A loop lysine stood out at the binding site on dihydroneopterin aldolase from Gammaproteobacteria, where a 63-residue minibinder met it with both packing and backbone hydrogen bonds. All structures and binding effects described here were computed, and none was measured in a laboratory.

Target sequence: MTKTAITSLQIRQLELRVHLGWPDIERQHEQTVLLDADIFFPAPPKACTTDHLDDTLCYSALINALREYLQTRKFHLIEHLTHEIYQLIRSHLPVKSHLTVRVTKHPEIQGLTGGIQFSYSDD

Starting binder: GLLENSPEEEALISSPEFQAATRAMEAIPDGDDSPESRAKMREFFRQYRKLFALRQRRAAQQQ

A model of the two together, with the target as the first chain:
């Protein structure tokens, strides 16, 4: 029989529009950042066998809440933005989970082709 | 996943520390978000990271 498994739900490269930047002019205009989130569960969620929406995370509601939150806020630093995104996602998750959030921005810096990414994670 | 555990992985899973962490995690009531429950989850994932490391080493040896 199948051994016990850790399962995961991953948000991969979600485009978010944010007001982010230390310079005022950068922060006054929206820029696109990419969100990656890894959510690990210590046991398979009930939805794996029940096929019921109530037995899993509603990622549509989560993404909508995140976009709503970001529309009303301005951020200087990617570290703070990432931490606030982490807090919001964490608040939608059951305690029996492990969350890692990574946010990527692409500043116009010569030679920096992969962007700058900050990661914030549960212990 | 669905992979069979190695003897080292089985020994870790059977250890008192791993078993206690698993029981503590399983005992958390639905919806409980207390500091105590968060501490139990931290210990559970600490033990799991050891298991994950063993699985990664074994996977790397296969390729």
């Amino acid at each position: 029989m199948t051994k016990t498994a850790i399962t995961s739900l991953q948000i991969r490269q979600l485009e978010l529009r944010v007001h982010l930047g230390w310079p005022d002019i950068e922060r006054q205009h929206e820029q696109t950042v990419l969100l990656d989130a890894d959510i690990f569960f210590p046991a398979p969620p009930k939805a794996c066998t029940t096929d019921h929406l109530d037995d899993t995370l509603c990622y549509s509601a989560l993404i909508n809440a995140l976009r709503e939150y970001l529309q009303t806020r301005k951020f200087h630093l990617i570290e703070h933005l990432t931490h606030e995104i982490y807090q919001l996602i964490r608040s939608h998750l059951p305690v029996k989970s492990h969350l890692t959030v990574r946010v990527t921005k692409h500043p116009e810096i010569q030679g920096l082709t992969g962007g700058i990414q900050f990661s914030y994670s549960d212990d | 996943g669905l992979l069979e555990n190695s003897p080292e992985e089985e020994a870790l899973i059977s250890s008192p520390e791993f078993q206690a962490a698993t029981r503590a995690m399983e005992a958390i009531p639905d919806g409980d978000d207390s500091p105590e429950s968060r501490a139990k989850m931290r210990e559970f994932f600490r033990q799991y990271r050891k298991l994950f490391a063993l699985r990664q080493r074994r996977a790397a040896q296969q390729q």

That lysine, target Lys96, was held by binder Met25 in helix 2 and Ile28 in the following loop. The binder's helix 3 supplied the other main contacts: Met41 lay against target Val95 and Lys96, Arg42 against Asp123, Phe44 against Ile6 and Pro42, Phe45 against Phe40, Ser97 and His98, and Tyr48 against Ile6. This design was the first running best, and every swap was made in the binder.

## Mutant 1: Ser37 to Thr, Tyr48 to Thr

Predicted binding to the target under Ser37 to Thr and Tyr48 to Thr was impaired. In helix 3, Ser37 had only grazed target Val95, while Tyr48 had rested on target Ile6. The mutant could not be placed reliably. Threonine may have been too short to reach Ile6, but neither swap was tested alone. The starting design stayed.

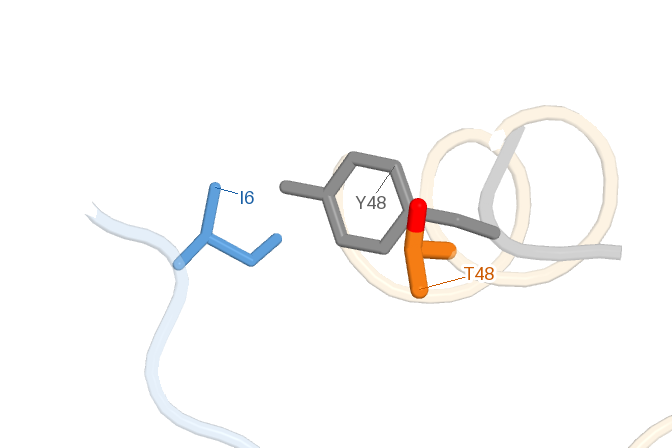
Tyr48 to Thr is shown beside target Ile6, with the old side chain gray, the new one orange and the target's residues blue. Here and below, any dashes link polar atoms that lie close in one sampled model; the discussion ignores those that don't recur across predictions.

## Mutant 2: Ser14 to Asn

For Ser14 to Asn, the computed binding outlook was likely neutral. Ser14, in helix 1, had no lasting contact with the target, and asparagine merely brushed target Met1. Exchanging small polar residues at the margin apparently mattered little, and the swap was not kept.

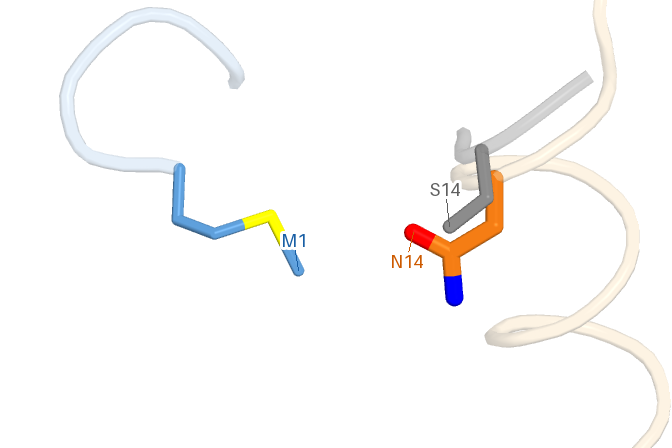
Ser14 to Asn appears with target Met1.

## Mutant 3: Met41 to Ile, Arg42 to Ala

With Met41 to Ile and Arg42 to Ala, modelled affinity probably rose above the running best. Both helix 3 positions kept their target partners, Val95 and Lys96 for Ile41 and Asp123 for Ala42. The binder shifted, however, bringing its Asp33 onto target Val95 and its Phe45 onto target Phe41 and Pro42. More compact side chains may have let the helix settle closer, though this mutant could not separate their effects. Both swaps were carried forward.

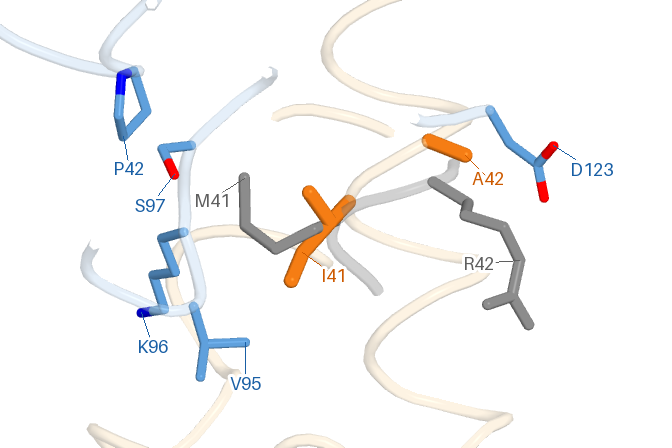
Met41 to Ile and Arg42 to Ala are shown with target Pro42, Val95, Lys96, Ser97 and Asp123.

## Mutant 4: Ala42 to Tyr, Phe52 to Trp

With Ala42 to Tyr and Phe52 to Trp, predicted affinity seemed lower than that of the running best. In helix 3, Tyr42 still met target Asp123 and Trp52 still met target Ile6, so the contacts did not explain the loss. The added bulk found no new partners, and both swaps were dropped.

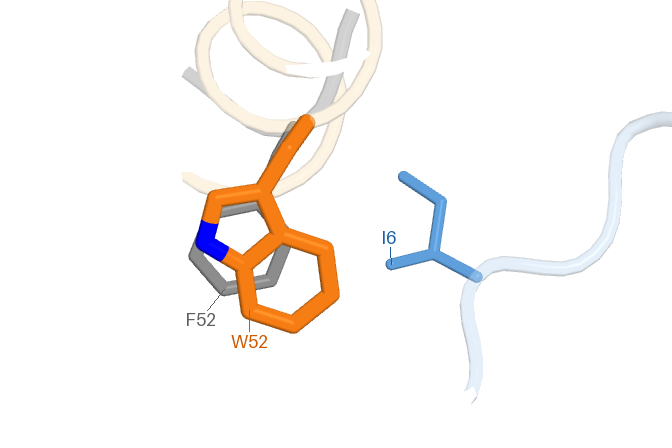
Phe52 to Trp is drawn beside target Ile6.

## Mutant 5: Ile13 to Ser, Met25 to Thr

This mutant carried Ile13 to Ser and Met25 to Thr; computed target binding was diminished. Ile13 in helix 1 had leaned on target Thr4, and Met25 had packed against target Lys96 while making a backbone hydrogen bond to it. No dependable pose emerged afterwards. Lost nonpolar surface at either position was a plausible cause, and neither swap was kept.

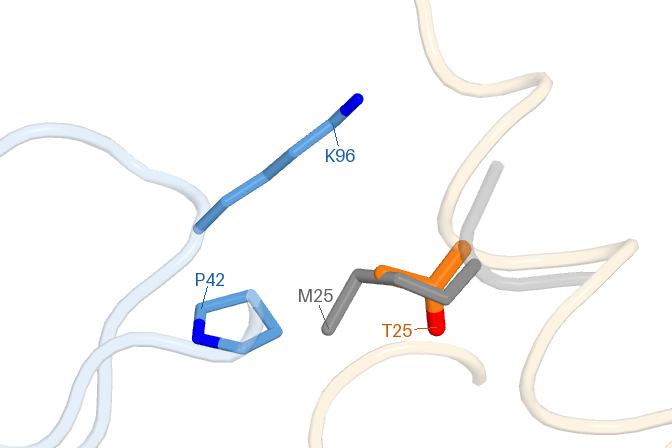
Met25 to Thr is shown with target Pro42 and Lys96.

## Mutant 6: Glu26 to Asp

Modelled binding under Glu26 to Asp was preserved. Either acid at this helix 2 position only skimmed target Lys96. Elsewhere, binder Tyr48 gained packing on target Phe40 and hydrogen bonds to the backbone of target Thr7 and Phe41, without evident benefit. The running best was unchanged.

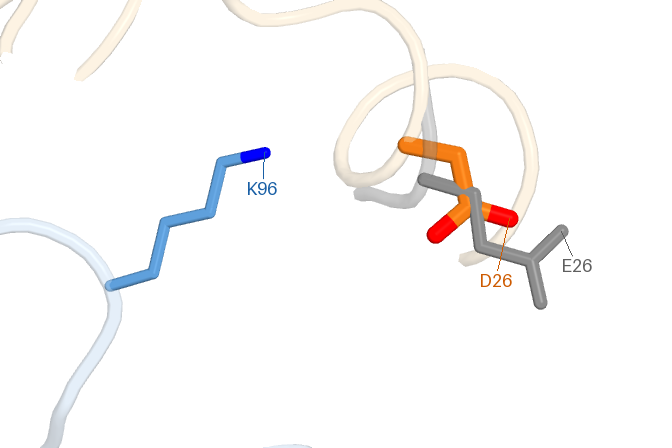
Glu26 to Asp appears beside target Lys96.

## Mutant 7: Arg49 to Phe

Arg49 to Phe had a likely positive binding outlook in the predictions. The helix 3 arginine had hydrogen-bonded to target His98, whereas phenylalanine lay against both His98 and target Phe40. A nonpolar ring probably suited these aromatic strand residues better than a flexible, charged chain. Binder Tyr48 also gained the contacts seen in mutant 6, where they had made little difference. Phe49 joined the running best.

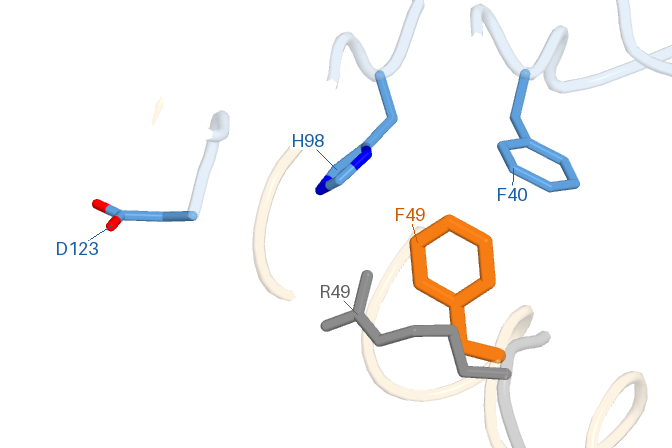
Arg49 to Phe is shown with target Phe40, His98 and Asp123.

## Mutant 8: Leu3 to Gln, Phe45 to Val

With Leu3 to Gln and Phe45 to Val, computed affinity probably sank far below the running best. Binder Leu3, in a loop, had hardly reached target Lys3, but Phe45 had spanned target Phe40, Phe41, Pro42, Ser97 and His98. The mutant had no trustworthy placement. Losing the ring was the likelier cause, although the pair alone could not establish that. Both swaps were discarded.

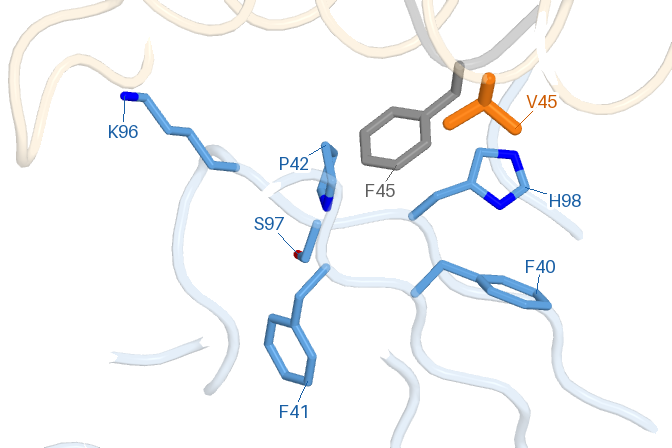
Phe45 to Val is drawn among target Phe40, Phe41, Pro42, Lys96, Ser97 and His98.

## Mutant 9: Phe45 to Ile, Leu51 to Ile

Seemingly, Phe45 to Ile with Leu51 to Ile left predicted affinity far lower than that of the running best. Leu51, in helix 3, had rested on target Thr4 and Ile6, and Phe45 on the patch around target Phe40. Again the complex could not be modelled with confidence. Both swaps kept nonpolar character, suggesting that size or shape mattered too. Neither was retained.

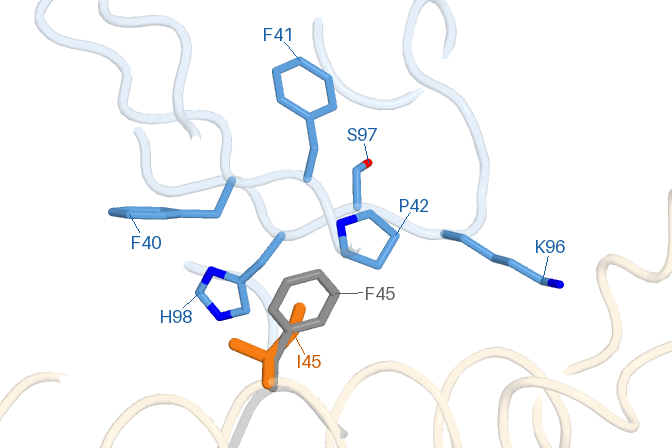
Phe45 to Ile, laid onto the earlier design's pose, appears with target Phe40, Phe41, Pro42, Lys96, Ser97 and His98.

## Mutant 10: Ala42 to Arg

This mutant returned Ala42 to Arg; expected target binding was preserved. Arginine kept the packing on target Asp123 and added a salt bridge, whose benefit may have been offset by the cost of shedding water and fixing a long side chain. This hinted that Ile41 had mattered more in mutant 3, though the background had since changed. Ala42 stayed.

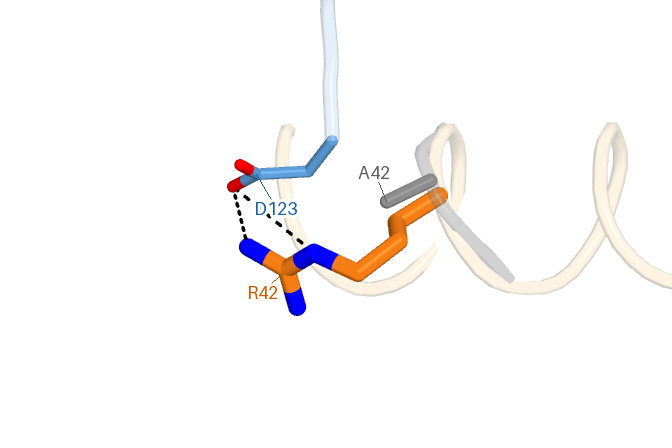
Ala42 to Arg is shown beside target Asp123.

## Mutant 11: Phe45 to Val

Predicted binding under Phe45 to Val alone was severely impaired. Without the ring that had joined target Phe40, Phe41 and Pro42 to Ser97 and His98, no reliable pose was found. This swap was therefore enough to cause a loss like that in mutant 8, even with binder Phe49 present. Valine was presumably too small to span the patch, and Phe45 remained.

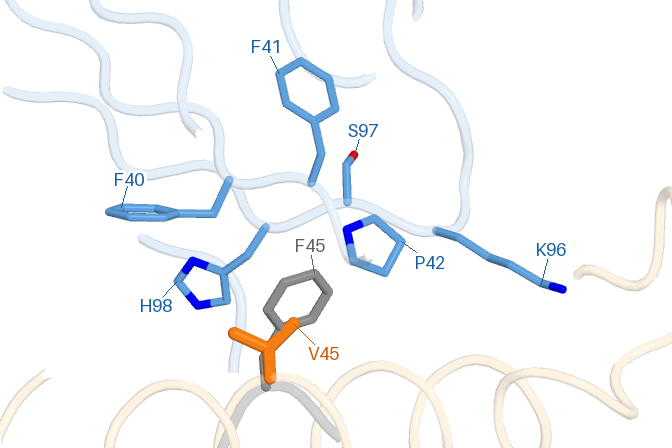
Phe45 to Val is overlaid on the earlier design's pose, with target Phe40, Phe41, Pro42, Lys96, Ser97 and His98.

## Mutant 12: Ser14 to Asn

On the newer running best, the modelled binding outlook for Ser14 to Asn was likely neutral. Neither residue made a persistent target contact, consistent with this helix 1 position lying outside the working interface. The swap was left out.

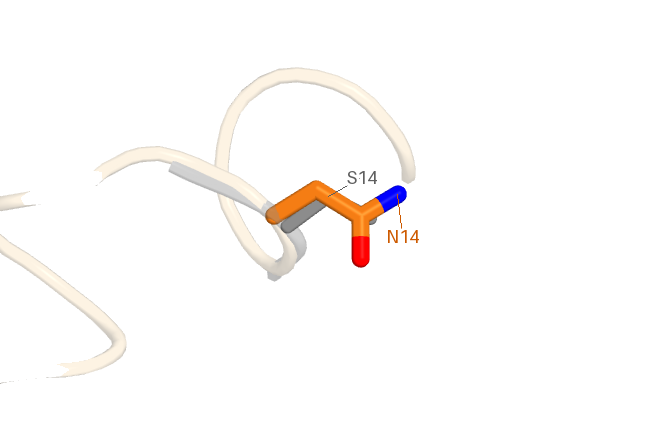
Ser14 to Asn is shown with no target residue near enough to draw.

## Mutant 13: Leu3 to Gly, Ile28 to Ala

With Leu3 to Gly and Ile28 to Ala, predicted affinity probably stayed level with the running best. Glycine gave up a faint touch on target Lys3. Ala28 lost the packing on target Lys96 but kept the backbone hydrogen bond, suggesting that this loop position did not need a large side chain. Neither swap was adopted.

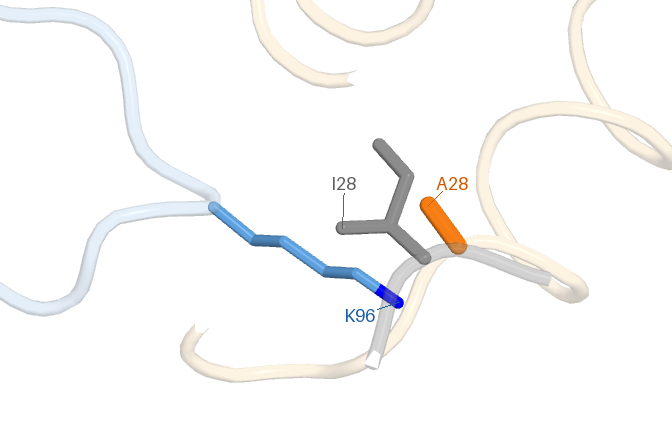
Ile28 to Ala appears with target Lys96.

## Mutant 14: Tyr48 to Glu, Phe52 to Met

With Tyr48 to Glu and Phe52 to Met, computed affinity seemed higher than that of the running best. Tyr48 had packed on target Ile6 and Phe40 and bonded to the backbone of target Thr7 and Phe41. Glu48 kept only Ile6 among these and formed a salt bridge with target Lys3. Met52 kept its predecessor's contact with Phe40 but released Ile6.

The pose moved, bringing binder Phe44 and Phe49 onto target Ile6, while binder Leu51 left it and Arg55 lost a hydrogen bond to the backbone of target Thr4. The charge pair, the repacking or both may have helped. The swaps were carried forward together.

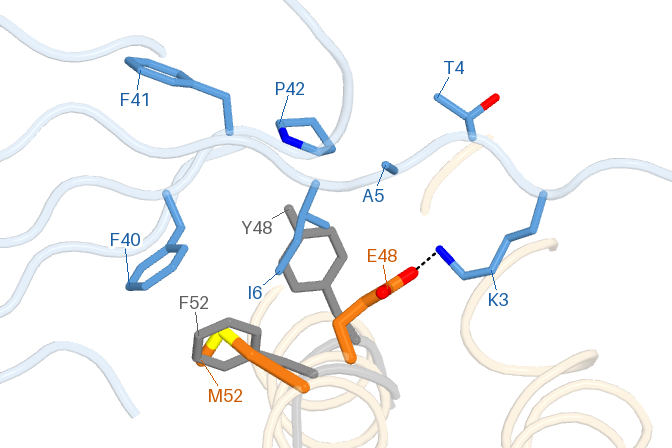
Tyr48 to Glu and Phe52 to Met are shown with target Lys3, Thr4, Ala5, Ile6, Phe40, Phe41 and Pro42.

## Mutant 15: Phe49 to Leu

This mutant changed Phe49 to Leu; modelled target binding was diminished. Leucine still lay against target Phe40 and His98 but no longer reached target Ile6. The ring's greater reach and flat face probably served this surface better, and Phe49 was retained.

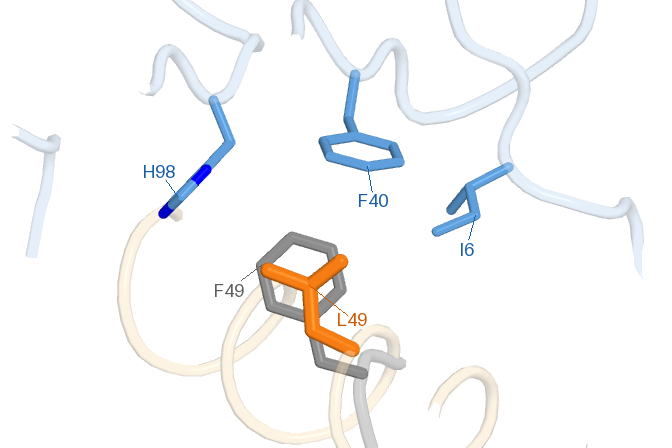
Phe49 to Leu is drawn with target Ile6, Phe40 and His98.

## Mutant 16: Asp30 to Phe

Computed binding under Asp30 to Phe was impaired. The loop aspartate had grazed target Lys96, and phenylalanine found no stable partner. Binder Met25 lost target Pro42, and Phe44 and Glu48 lost target Ile6, although Leu51 gained Ile6 and Arg55 bonded to the backbone of target Lys3. Changing the loop may have disturbed how the helices sat. The swap was dropped.

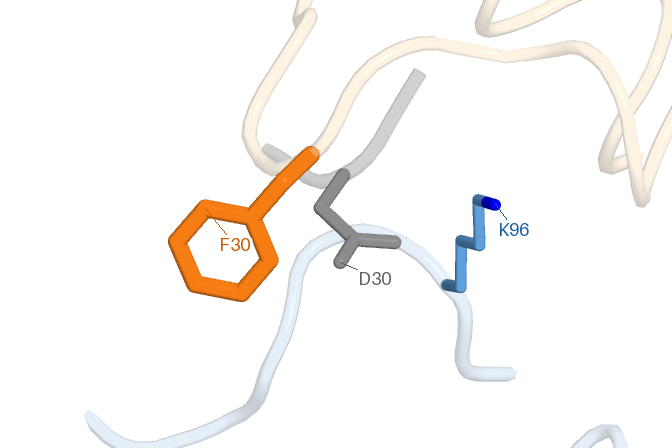
Asp30 to Phe appears with target Lys96.

## Mutant 17: Ala42 to Phe, Phe49 to Lys

For Ala42 to Phe with Phe49 to Lys, the predicted binding outlook was likely strongly negative. Phe42 still met target Asp123, but Lys49 traded packing on target Ile6, Phe40 and His98 for a hydrogen bond to His98. Binder Leu51 replaced Phe44 on Ile6, and Arg55 bonded to the backbone of target Thr4. Mutants 7 and 15 pointed to the lost ring as a cause, though Phe42 may have contributed. Neither swap was kept.

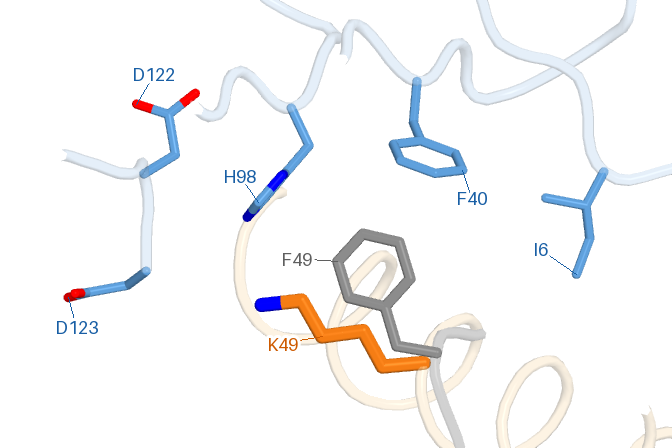
Phe49 to Lys is shown with target Ile6, Phe40, His98, Asp122 and Asp123.

## Mutant 18: Gly31 to Ala, Phe45 to His

With Gly31 to Ala and Phe45 to His, modelled affinity probably sank below the running best. Loop position 31 brushed target Val95 either way. His45 kept target Phe40, Ser97 and His98 and bonded to the backbone of Lys96, but lost Phe41 and Pro42.

As the binder shifted, its Met25 left target Pro42, and its Phe44 and Phe49 left target Ile6. It gained a salt bridge from Asp30 to target Lys96, packing from Leu51 to Ile6 and a bond from Arg55 to the backbone of target Thr4. A smaller, more polar ring may have suited the patch less well, but that swap was not isolated. Both were discarded.

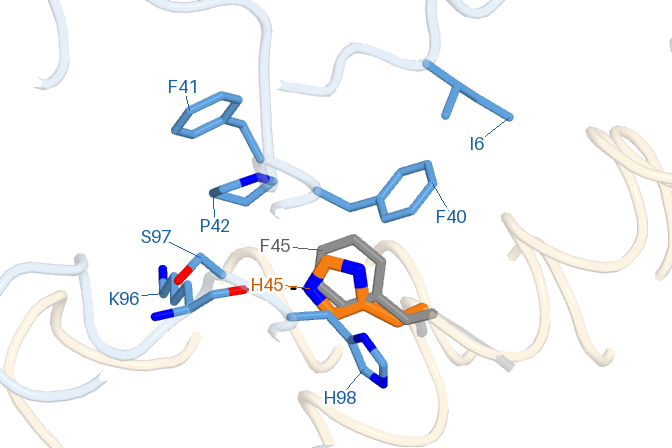
Phe45 to His is drawn among target Ile6, Phe40, Phe41, Pro42, Lys96, Ser97 and His98.

## Mutant 19: Met25 to Tyr

Seemingly, the Met25 to Tyr mutant's predicted affinity was far lower than that of the running best. Tyrosine kept methionine's packing on target Pro42 and Lys96 and the backbone hydrogen bond to Lys96, so the contacts offered no explanation. A rigid ring might have fitted less comfortably than a slender, flexible chain. Met25 stayed.

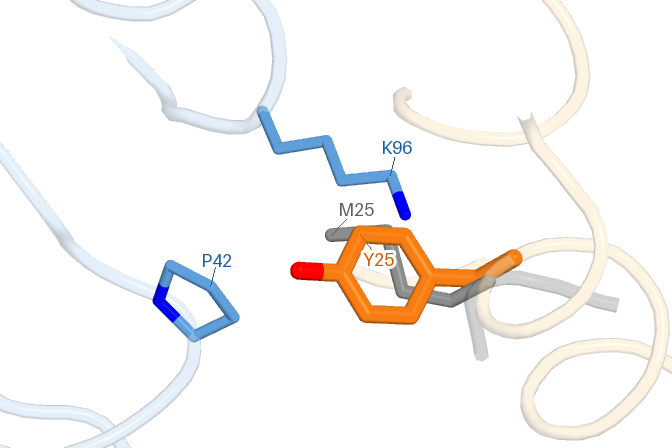
Met25 to Tyr is shown with target Pro42 and Lys96.

## The overall best

Mutant 14 was the overall best, combining Met41 to Ile, Arg42 to Ala, Tyr48 to Glu, Arg49 to Phe and Phe52 to Met, all in helix 3. Its predicted binding was far better than the starting design's, and its interface was modelled with confidence.

Final binder: GLLENSPEEEALISSPEFQAATRAMEAIPDGDDSPESRAKIAEFFRQEFKLMALRQRRAAQQQ

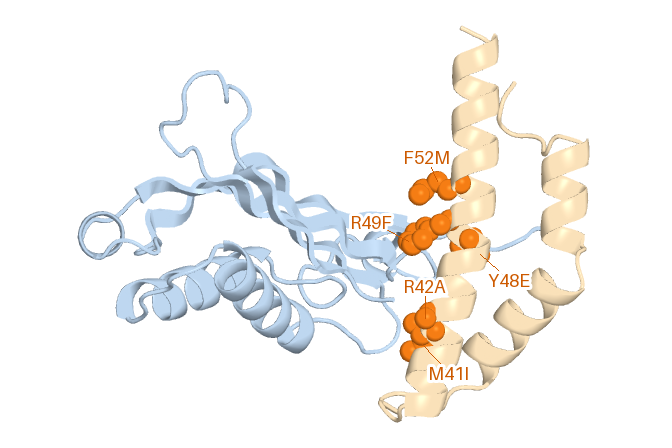
The whole final complex is shown with the target pale blue, the binder pale orange and the side chains that differ from the start as orange spheres.

## What the predictions favored

The predictions favored phenylalanine at binder positions 45 and 49, together covering target Ile6, Phe40, Phe41, Pro42, Ser97 and His98, with binder Phe44 alongside. At the target's Val95 and Lys96 loop, they favored a flexible Met25 and a compact, nonpolar Ile41, while alanine sufficed at position 28, where the backbone made the hydrogen bond. Position 42 accepted alanine or arginine. Glu48, facing target Lys3, and Met52, on target Phe40, were favored as a pair.

They argued against smaller or polar replacements at binder positions 45 and 49, and against Tyr25 and Phe30. Aromatic residues at 42, tryptophan at 52 and threonine at 25 or 48 were suspect, though only tested in pairs. In these models, extra hydrogen bonds and salt bridges did not make up for losing either central phenylalanine.